# Designing an antibody against a putative tautomerase

The target, a putative tautomerase from Pseudomonadota: MPHVIIKLYAGRSEAQKHQIAEAVAQAVMASAGSSEAAVSVSIEDVDPEHWNEKVFEPDIRARAETLYKKPGYEPK

The starting antibody Fv: VH: QVQLVQSGAEVKKPGASVKVSCKASGYTFTNAIINWMRQAPGQGLEWMGWIYPKYGRKTYADKFQGRVTFTLDTSISTAYMELSRLRSDDTAVYYCARESYNIGSGELEMIWGQGTLVTVSS VL: DVVMTQSPLSLPVTLGQPASISCRSSQSLEIGDGNSQLHWYLQKPGQSPQLLIYEGSKRYSGVPDRFSGSGSGTDFTLKISRVEAEDVGVYYCMQQFKDSMTFGQGTKLEIK

The predicted pose of the binder on its target:
Amino acid sequence: MPHVIIKLYAGRSEAQKHQIAEAVAQAVMASAGSSEAAVSVSIEDVDPEHWNEKVFEPDIRARAETLYKKPGYEPK
Amino acid sequence: QVQLVQSGAEVKKPGASVKVSCKASGYTFTNAIINWMRQAPGQGLEWMGWIYPKYGRKTYADKFQGRVTFTLDTSISTAYMELSRLRSDDTAVYYCARESYNIGSGELEMIWGQGTLVTVSS
Amino acid sequence: DVVMTQSPLSLPVTLGQPASISCRSSQSLEIGDGNSQLHWYLQKPGQSPQLLIYEGSKRYSGVPDRFSGSGSGTDFTLKISRVEAEDVGVYYCMQQFKDSMTFGQGTKLEIK
Repeated sequence: MPHVIIKLYAGRSEAQKHQIAEAVAQAVMASAGSSEAAVSVSIEDVDPEHWNEKVFEPDIRARAETLYKKPGYEPK
Repeated sequence: QVQLVQSGAEVKKPGASVKVSCKASGYTFTNAIINWMRQAPGQGLEWMGWIYPKYGRKTYADKFQGRVTFTLDTSISTAYMELSRLRSDDTAVYYCARESYNIGSGELEMIWGQGTLVTVSS
Repeated sequence: DVVMTQSPLSLPVTLGQPASISCRSSQSLEIGDGNSQLHWYLQKPGQSPQLLIYEGSKRYSGVPDRFSGSGSGTDFTLKISRVEAEDVGVYYCMQQFKDSMTFGQGTKLEIK
């Protein structure tokens, strides 16, 4: 049962977040063969000033062994 | 083609309530947010809040909290806005608008209904 | 609360000449990647508003290329390269940052 956690810079509208969640769920259904009911998607807003502390360091740098798609940017 | 058709003009007395309907067609009703706005005669636009039909989630702008209620009848693809305890300064054209983003292009789509004039006078 | 300030509020323009409308927000509207939660609408006489520009500079499908948006953060500009008779109406900027929407006061464009 896939669960996807998306972390974003804060500021996007609820309409856009719903569209992001739907698009991601569809991609997981298509690639993993999961049913619509089995997929869940959460979205967490993160203040840009705290991105490195709350996302880049703990979720990307510290967990490099589990990254299947690497970022093309470096922290500022 | 996406279309929002609103109910007809209404005349109300102070203290009454009004319920404006917004019937959607040309898309799956549950897949897009419905915003509500109003425009007093000769004035600018004012946002009242939104409702997401898929999950029934809604937000009211602070100014209208406690007087406005958004409801749905998904069986007829219709959203409703009810404003209570009407005052003369609630005289305005009320609009519903469908807000969505295109999956492929990421393009914002904001399609407005034709508007409903609500006149509050004694 | 985000305050949106448009200028000018009244804009008489000679047919075929350029027009420019300014919009300023009380706080940054940036969401990353060069995009801002700022949109431009036109309300023609007797009609509902219609979207022209979204996210600061992106032209909505079907909008003529004489309309362009620019700016970022707190300062935004809508330009019309050559005003046509059908461009008459009231132009609104609108911010949609996080959980709020705020419209500017509107700019009434008229042919003089």

The site runs from Tyr9 through a loop, Ala10 to Ser13, into a helix bearing Glu14, Ala15, Gln16, His18, Gln19 and Glu22, with Glu36 and Asp45 nearby. Target residues have no prefix, while H: and L: mark the antibody's heavy and light chains, each numbered sequentially. Every structure and binding outcome here comes from computation, not experiment.

Each design alters the parent sequence, meaning the best one so far.

## Design 1

What happens when H:Tyr52His, H:Arg57Gly, H:Tyr101Arg and H:Ile103Pro are combined?

The design underperforms badly in silico and is dropped. In the parent's CDR-H2, H:Tyr52 rests against His18, while H:Arg57 forms a salt bridge with Glu14 and a hydrogen bond to His18. In CDR-H3, H:Tyr101 covers Ala15, Gln16 and Gln19, and H:Ile103 meets Ala23. The altered antibody cannot be placed reliably on the target, so its contacts are unknown and no single change can be blamed.

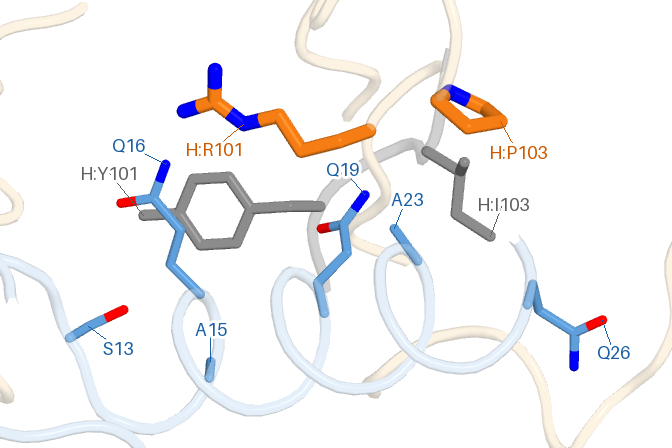
H:Tyr101Arg and H:Ile103Pro near Ala15, Gln16, Gln19 and Ala23, with old side chains gray, new ones orange and target residues blue. The close-ups each come from a single predicted structure, whose polar contacts are dashed; the description keeps to bonds found in a majority of the models.

## Design 2

How does the antibody fare with L:Gly32Gln and L:Lys98Gly?

The pair is predicted to be helpful and enters the parent sequence. In CDR-L1, glutamine lies against Tyr9, which glycine only grazes. In CDR-L3, position L:98 keeps its hydrogen bond to Gly11, since a bond between backbones needs no side chain. This comparison cannot divide the credit between the changes.

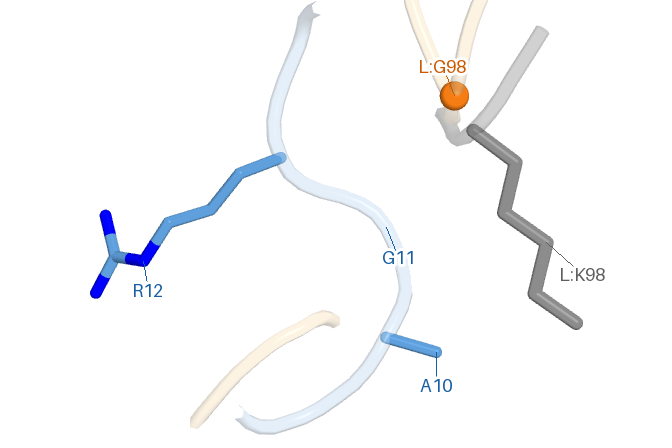
L:Lys98Gly beside Ala10, Gly11 and Arg12.

## Design 3

What does H:Asn31Ile do in CDR-H1?

It yields what is expected to be a stronger binder, and it is kept. Neither residue touches the target consistently, so direct contacts do not explain the gain. Elsewhere, L:Gln37 acquires a hydrogen bond to the Gly11 backbone, which may reflect a shift in how the antibody sits.

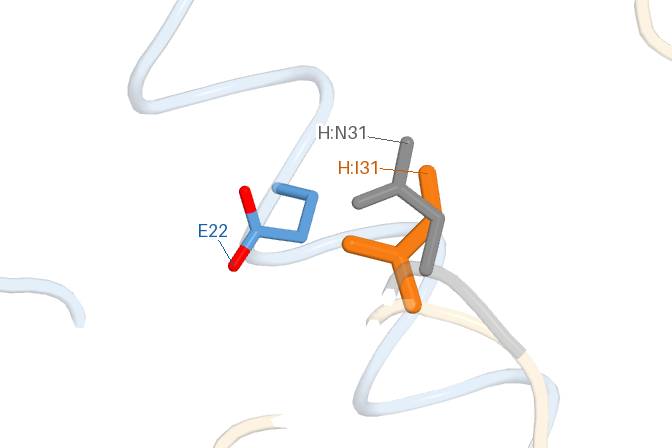
H:Asn31Ile shown with Glu22.

## Design 4

What follows from H:Ile33Leu, H:Ile34Met and L:Asp99Ser?

This design outperforms the parent sequence in silico and replaces it. H:Leu33 nestles against Glu14 and Ala15 as isoleucine does, and neither residue at H:34 has a lasting target contact. In CDR-L3, serine replaces an acid next to Glu14 and donates a hydrogen bond to that glutamate. Relief of charge repulsion is a plausible benefit, though it is not tested alone.

Meanwhile, L:Gln37 and L:Glu55 gain hydrogen bonds to Gln16. Those from H:Glu99 and H:Tyr101 to Ser13 disappear, along with the backbone hydrogen bond from H:Tyr101 to Gln19.

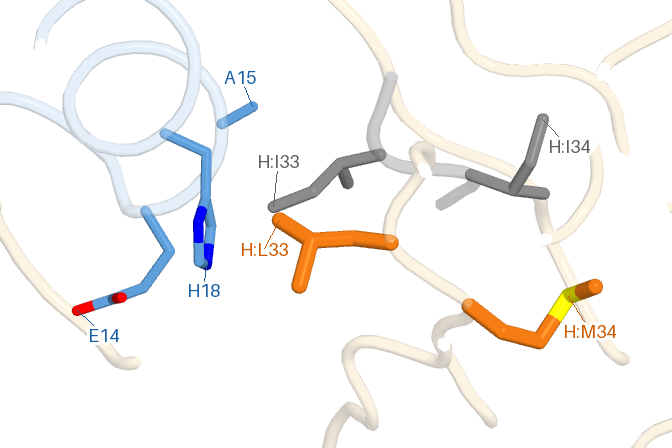
H:Ile33Leu and H:Ile34Met with Glu14, Ala15 and His18.

## Design 5

How does H:Tyr101Arg behave on its own?

It is predicted to be harmless but no improvement, so tyrosine stays. Arginine keeps the contact with Gln16, gives up Ala15 and makes a backbone hydrogen bond to Gln19. Elsewhere, H:Glu99 regains its bond to Ser13, H:Ile31 reaches Glu22 and L:Ile31 meets Arg12, while L:Glu55 loses its bond to Gln16. These gains and losses appear to cancel.

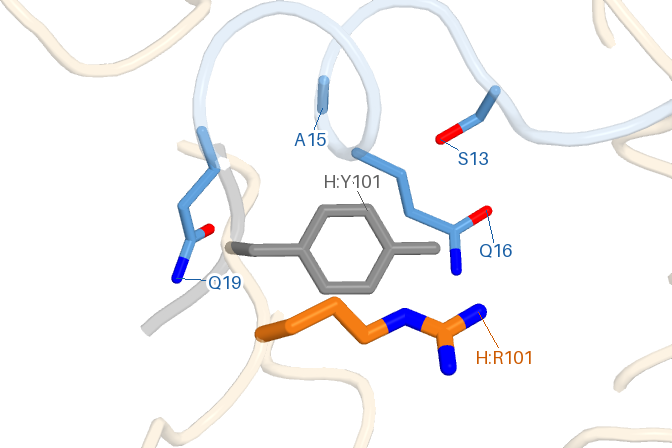
H:Tyr101Arg among Ser13, Ala15, Gln16 and Gln19.

## Design 6

What is the effect of the reversion L:Gln32Gly?

Predicted binding is about the same, and the parent sequence retains glutamine. Glycine gives up most of the contact with Tyr9, and the bond from L:Gln37 to Gln16 goes too. Neither interaction seems to contribute much in this setting.

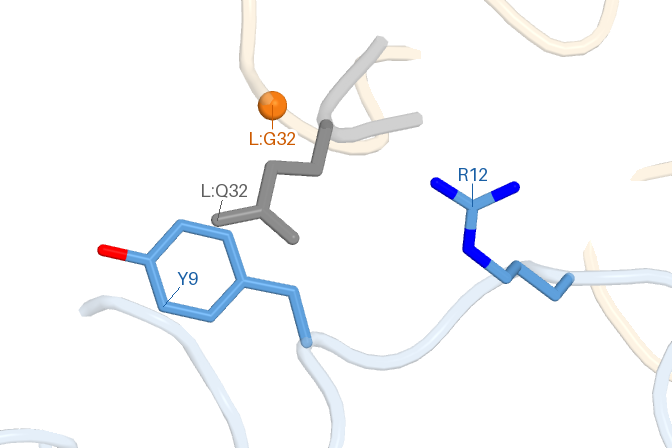
L:Gln32Gly near Tyr9 and Arg12.

## Design 7

Where do H:Trp50Tyr, H:Ile103Leu, L:Gln96Asn and L:Gly98Lys lead?

The result is expected to be a stronger binder and becomes the parent sequence. The smaller H:Tyr50 and L:Asn96 preserve contacts with Glu14 and Ser13, respectively. H:Leu103 settles against Gln19, whereas the parent's isoleucine has no stable partner. The restored L:Lys98 leans on Gly11 and extends its backbone hydrogen bonding from Gly11 to include Glu14.

H:Glu99 and H:Tyr101 also recover their bonds to Ser13, and H:Ile31 contacts Glu22. A better fit around the loop may outweigh the lost links from H:Arg57 to Glu14 and His18 and from L:Gln37 to Gln16, but the gain belongs to the changes as a group.

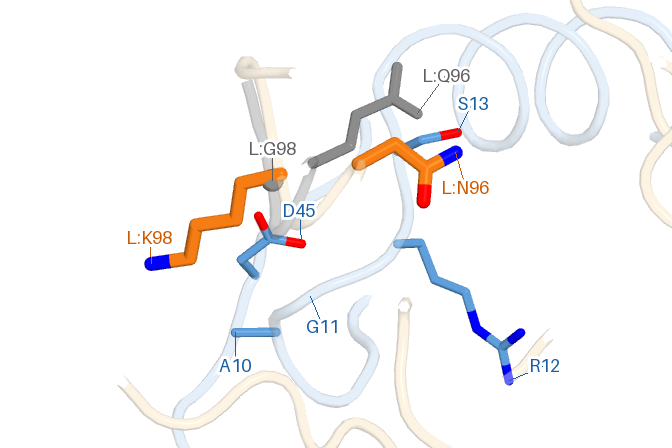
L:Gly98Lys and L:Gln96Asn with Ala10, Gly11, Arg12, Ser13 and Asp45.

## Design 8

What does H:Tyr101Lys do to the interface?

This change is predicted to be harmful and is not kept. Lysine retains the Gln16 contact and the backbone bond to Gln19, but loses tyrosine's contact with Ala15 and its hydrogen bond to Ser13. H:Glu99 loses its Ser13 bond as well. That may explain the contrast with arginine in design 5, whose parent has neither Ser13 bond to lose.

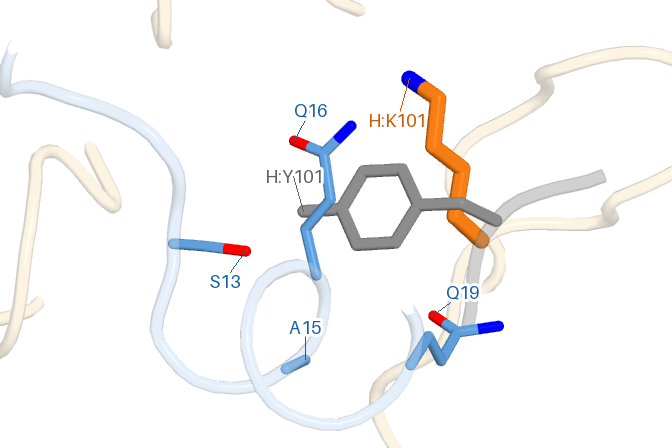
H:Tyr101Lys beside Ser13, Ala15, Gln16 and Gln19.

## Design 9

How does the site respond to H:Leu33Arg?

The design is expected to be a much weaker binder, so leucine remains. Arginine still touches Ala15 but no longer Glu14, and H:Tyr50 and L:Ser99 also lose contact with that glutamate. Despite the opposite charges, no salt bridge forms. A long, charged side chain probably disrupts a snug space suited to a compact hydrophobic one.

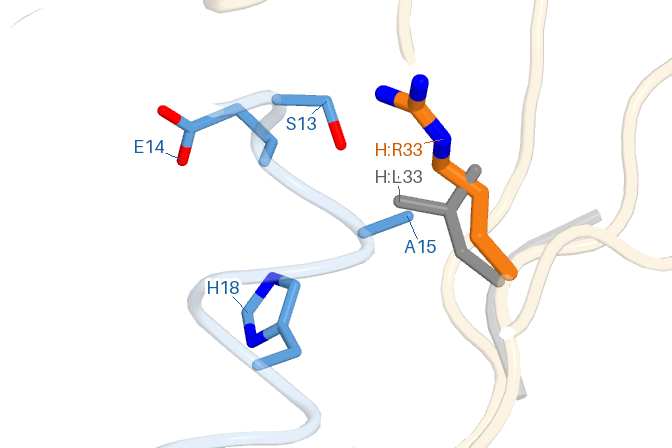
H:Leu33Arg with Ser13, Glu14, Ala15 and His18.

## Design 10

What comes of H:Leu103Ile, L:Ile31Thr and L:Lys98Gly together?

They underperform in silico, leaving the parent sequence in place. Isoleucine at H:103 only brushes Gln19, while the more polar threonine at L:31 still meets Gly11. Glycine at L:98 keeps the backbone bonds to Gly11 and Glu14 but loses lysine's close fit against Gly11. Looser packing may be the cost, even though H:Arg57 regains its salt bridge with Glu14. Glycine is not necessarily responsible, since it is part of the gain in design 2.

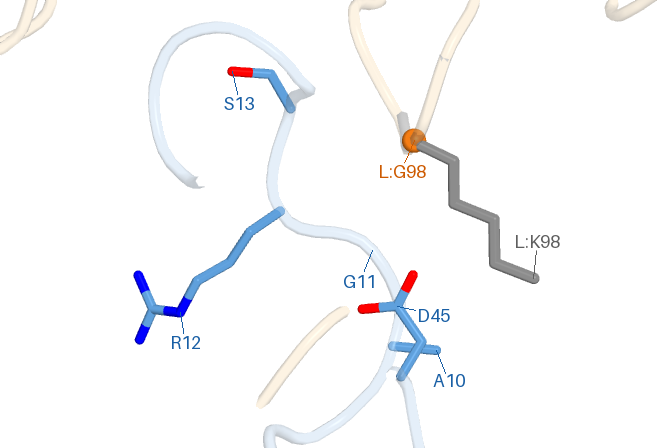
L:Lys98Gly with the loop from Ala10 to Ser13, and Asp45.

## Design 11

How do H:Ile31Leu, H:Tyr55Phe, H:Ser100Arg and L:Lys98Asp compare with the parent sequence?

The set is predicted to be harmful and is discarded. H:Leu31 keeps the Glu22 contact, H:Phe55 trades a faint touch on Glu22 for packing against His18, and H:Arg100 meets Gln19 more fully than serine does. H:Arg57 also contacts His18.

L:Asp98 preserves the backbone bonds and forms a salt bridge with Lys17, but it brings negative charge close to Glu14 and Asp45. That repulsion could outweigh the added contacts, although the other changes may share the blame.

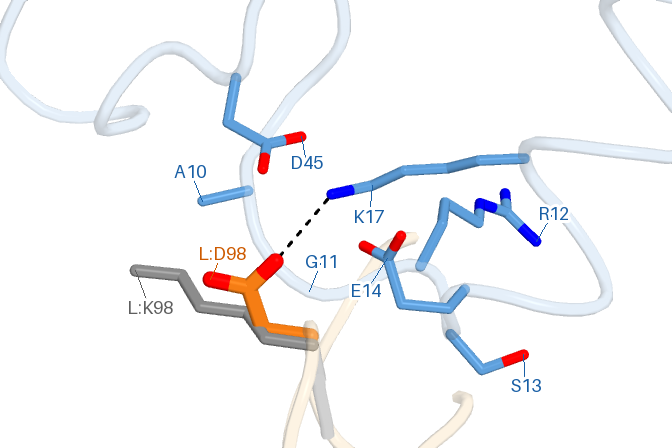
L:Lys98Asp near Gly11, Glu14, Lys17 and Asp45.

## Design 12

What results from pairing H:Ile31Gly with L:Lys98Tyr?

A far weaker binder is expected, and neither change is carried forward. Glycine abandons isoleucine's contact with Glu22. Tyrosine lies against Ala10 and Asp45 and keeps the backbone bond to Gly11, but not the one to Glu14. Elsewhere, L:Gln32 leaves Tyr9 and H:Tyr101 gains packing against Gln19. The bulky ring may displace CDR-L3, the glycine may loosen CDR-H1, or both may happen.

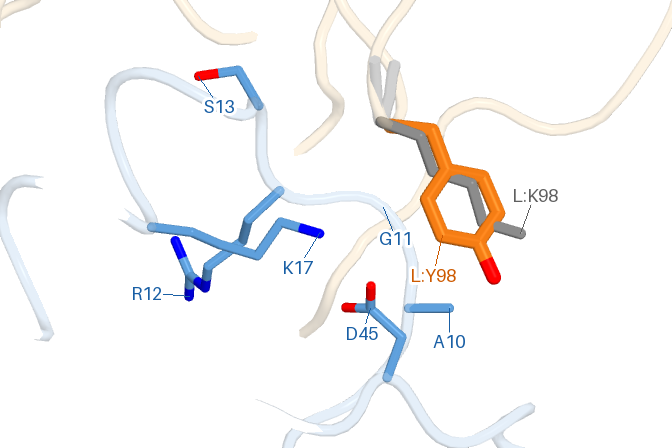
L:Lys98Tyr near Ala10, Gly11, Lys17 and Asp45.

## Design 13

What is the consequence of H:Tyr52Ser?

The design underperforms by a wide margin in silico, so tyrosine is retained. Its ring rests against His18, which serine can scarcely reach. H:Leu33 picks up a contact with His18, apparently without compensating. Because the change is made alone, it is good evidence that the model favors a large side chain covering this histidine.

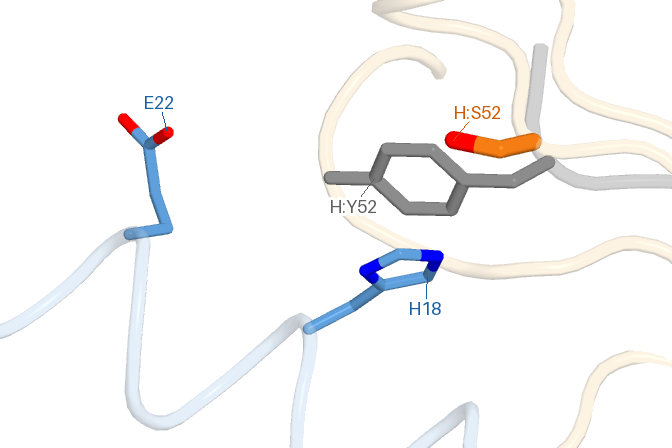
H:Tyr52Ser with His18 and Glu22.

## Design 14

How does CDR-H1 take to H:Ile31Pro?

Proline is predicted to be harmful, and isoleucine stays. Both touch Glu22, and H:Lys54 even gains packing there, so the contacts do not account for the decline. Proline's restricted backbone may suit this loop poorly.

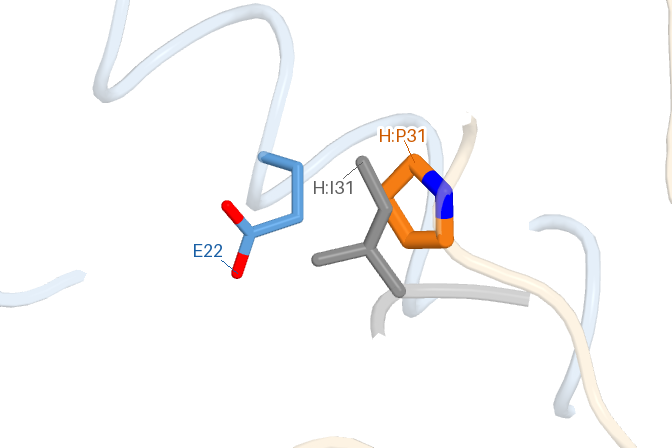
H:Ile31Pro beside Glu22.

## Design 15

What happens with H:Leu33Ile, H:Tyr50Trp and H:Tyr101Phe?

This combination is expected to be a weaker binder and is set aside. H:Ile33 keeps Ala15 but exchanges Glu14 for His18, which H:Arg57 now touches too. H:Trp50 still meets Glu14. Phenylalanine preserves tyrosine's contacts with Ala15, Gln16 and Gln19 but has no hydroxyl to bond with Ser13. That loss echoes design 8, though it cannot be separated from the accompanying reversions.

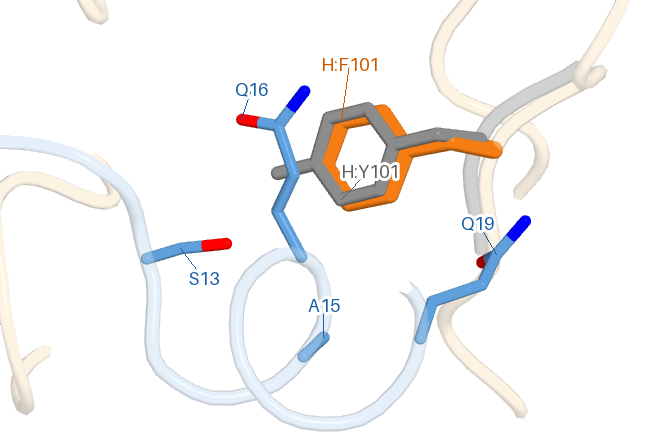
H:Tyr101Phe with Ser13, Ala15, Gln16 and Gln19.

## What the target wants

Design 7 is the best overall and far outperforms the start in silico, with moderate confidence in its modelled interface. It carries H:Asn31Ile, H:Ile33Leu, H:Ile34Met, H:Trp50Tyr, H:Ile103Leu, L:Gly32Gln, L:Gln96Asn and L:Asp99Ser.

Its sequence: VH: QVQLVQSGAEVKKPGASVKVSCKASGYTFTIALMNWMRQAPGQGLEWMGYIYPKYGRKTYADKFQGRVTFTLDTSISTAYMELSRLRSDDTAVYYCARESYNLGSGELEMIWGQGTLVTVSS VL: DVVMTQSPLSLPVTLGQPASISCRSSQSLEIQDGNSQLHWYLQKPGQSPQLLIYEGSKRYSGVPDRFSGSGSGTDFTLKISRVEAEDVGVYYCMQNFKSSMTFGQGTKLEIK

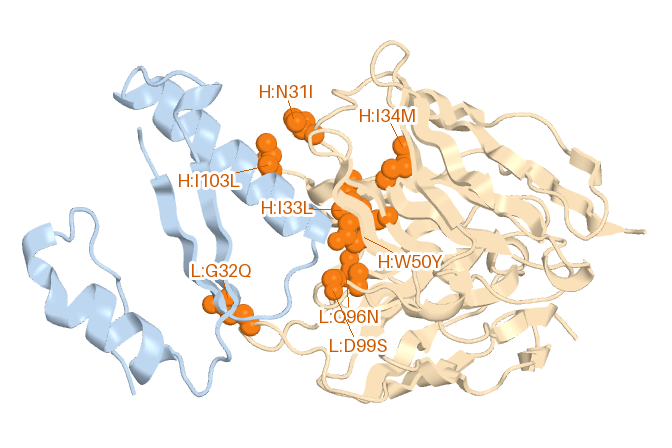
The final complex, with the target pale blue, the antibody pale orange and side chains that differ from the start as orange spheres.

Along the helix, the predictions favor an aromatic ring at H:52 against His18, a compact hydrophobic residue at H:33 against Glu14 and Ala15, and isoleucine at H:31 near Glu22. Tyrosine at H:101 covers Ala15 and Gln16 and joins H:Glu99 in bonding to Ser13, although arginine is tolerated in one setting. H:Lys54 pairs with Glu22 and Glu36, but its contribution is untested.

Less certainly, because the evidence comes from combined changes, they favor leucine at H:103 against Gln19 and a small, neutral hydrogen bonder at L:99 beside Glu14. Position L:98 holds Gly11 and Glu14 through its backbone, and lysine there is compatible with that grip.

The predictions most clearly disfavor serine at H:52, arginine at H:33, proline at H:31 and lysine at H:101. An acid or a bulky ring at L:98 also looks unfavorable, even when it adds contacts of its own.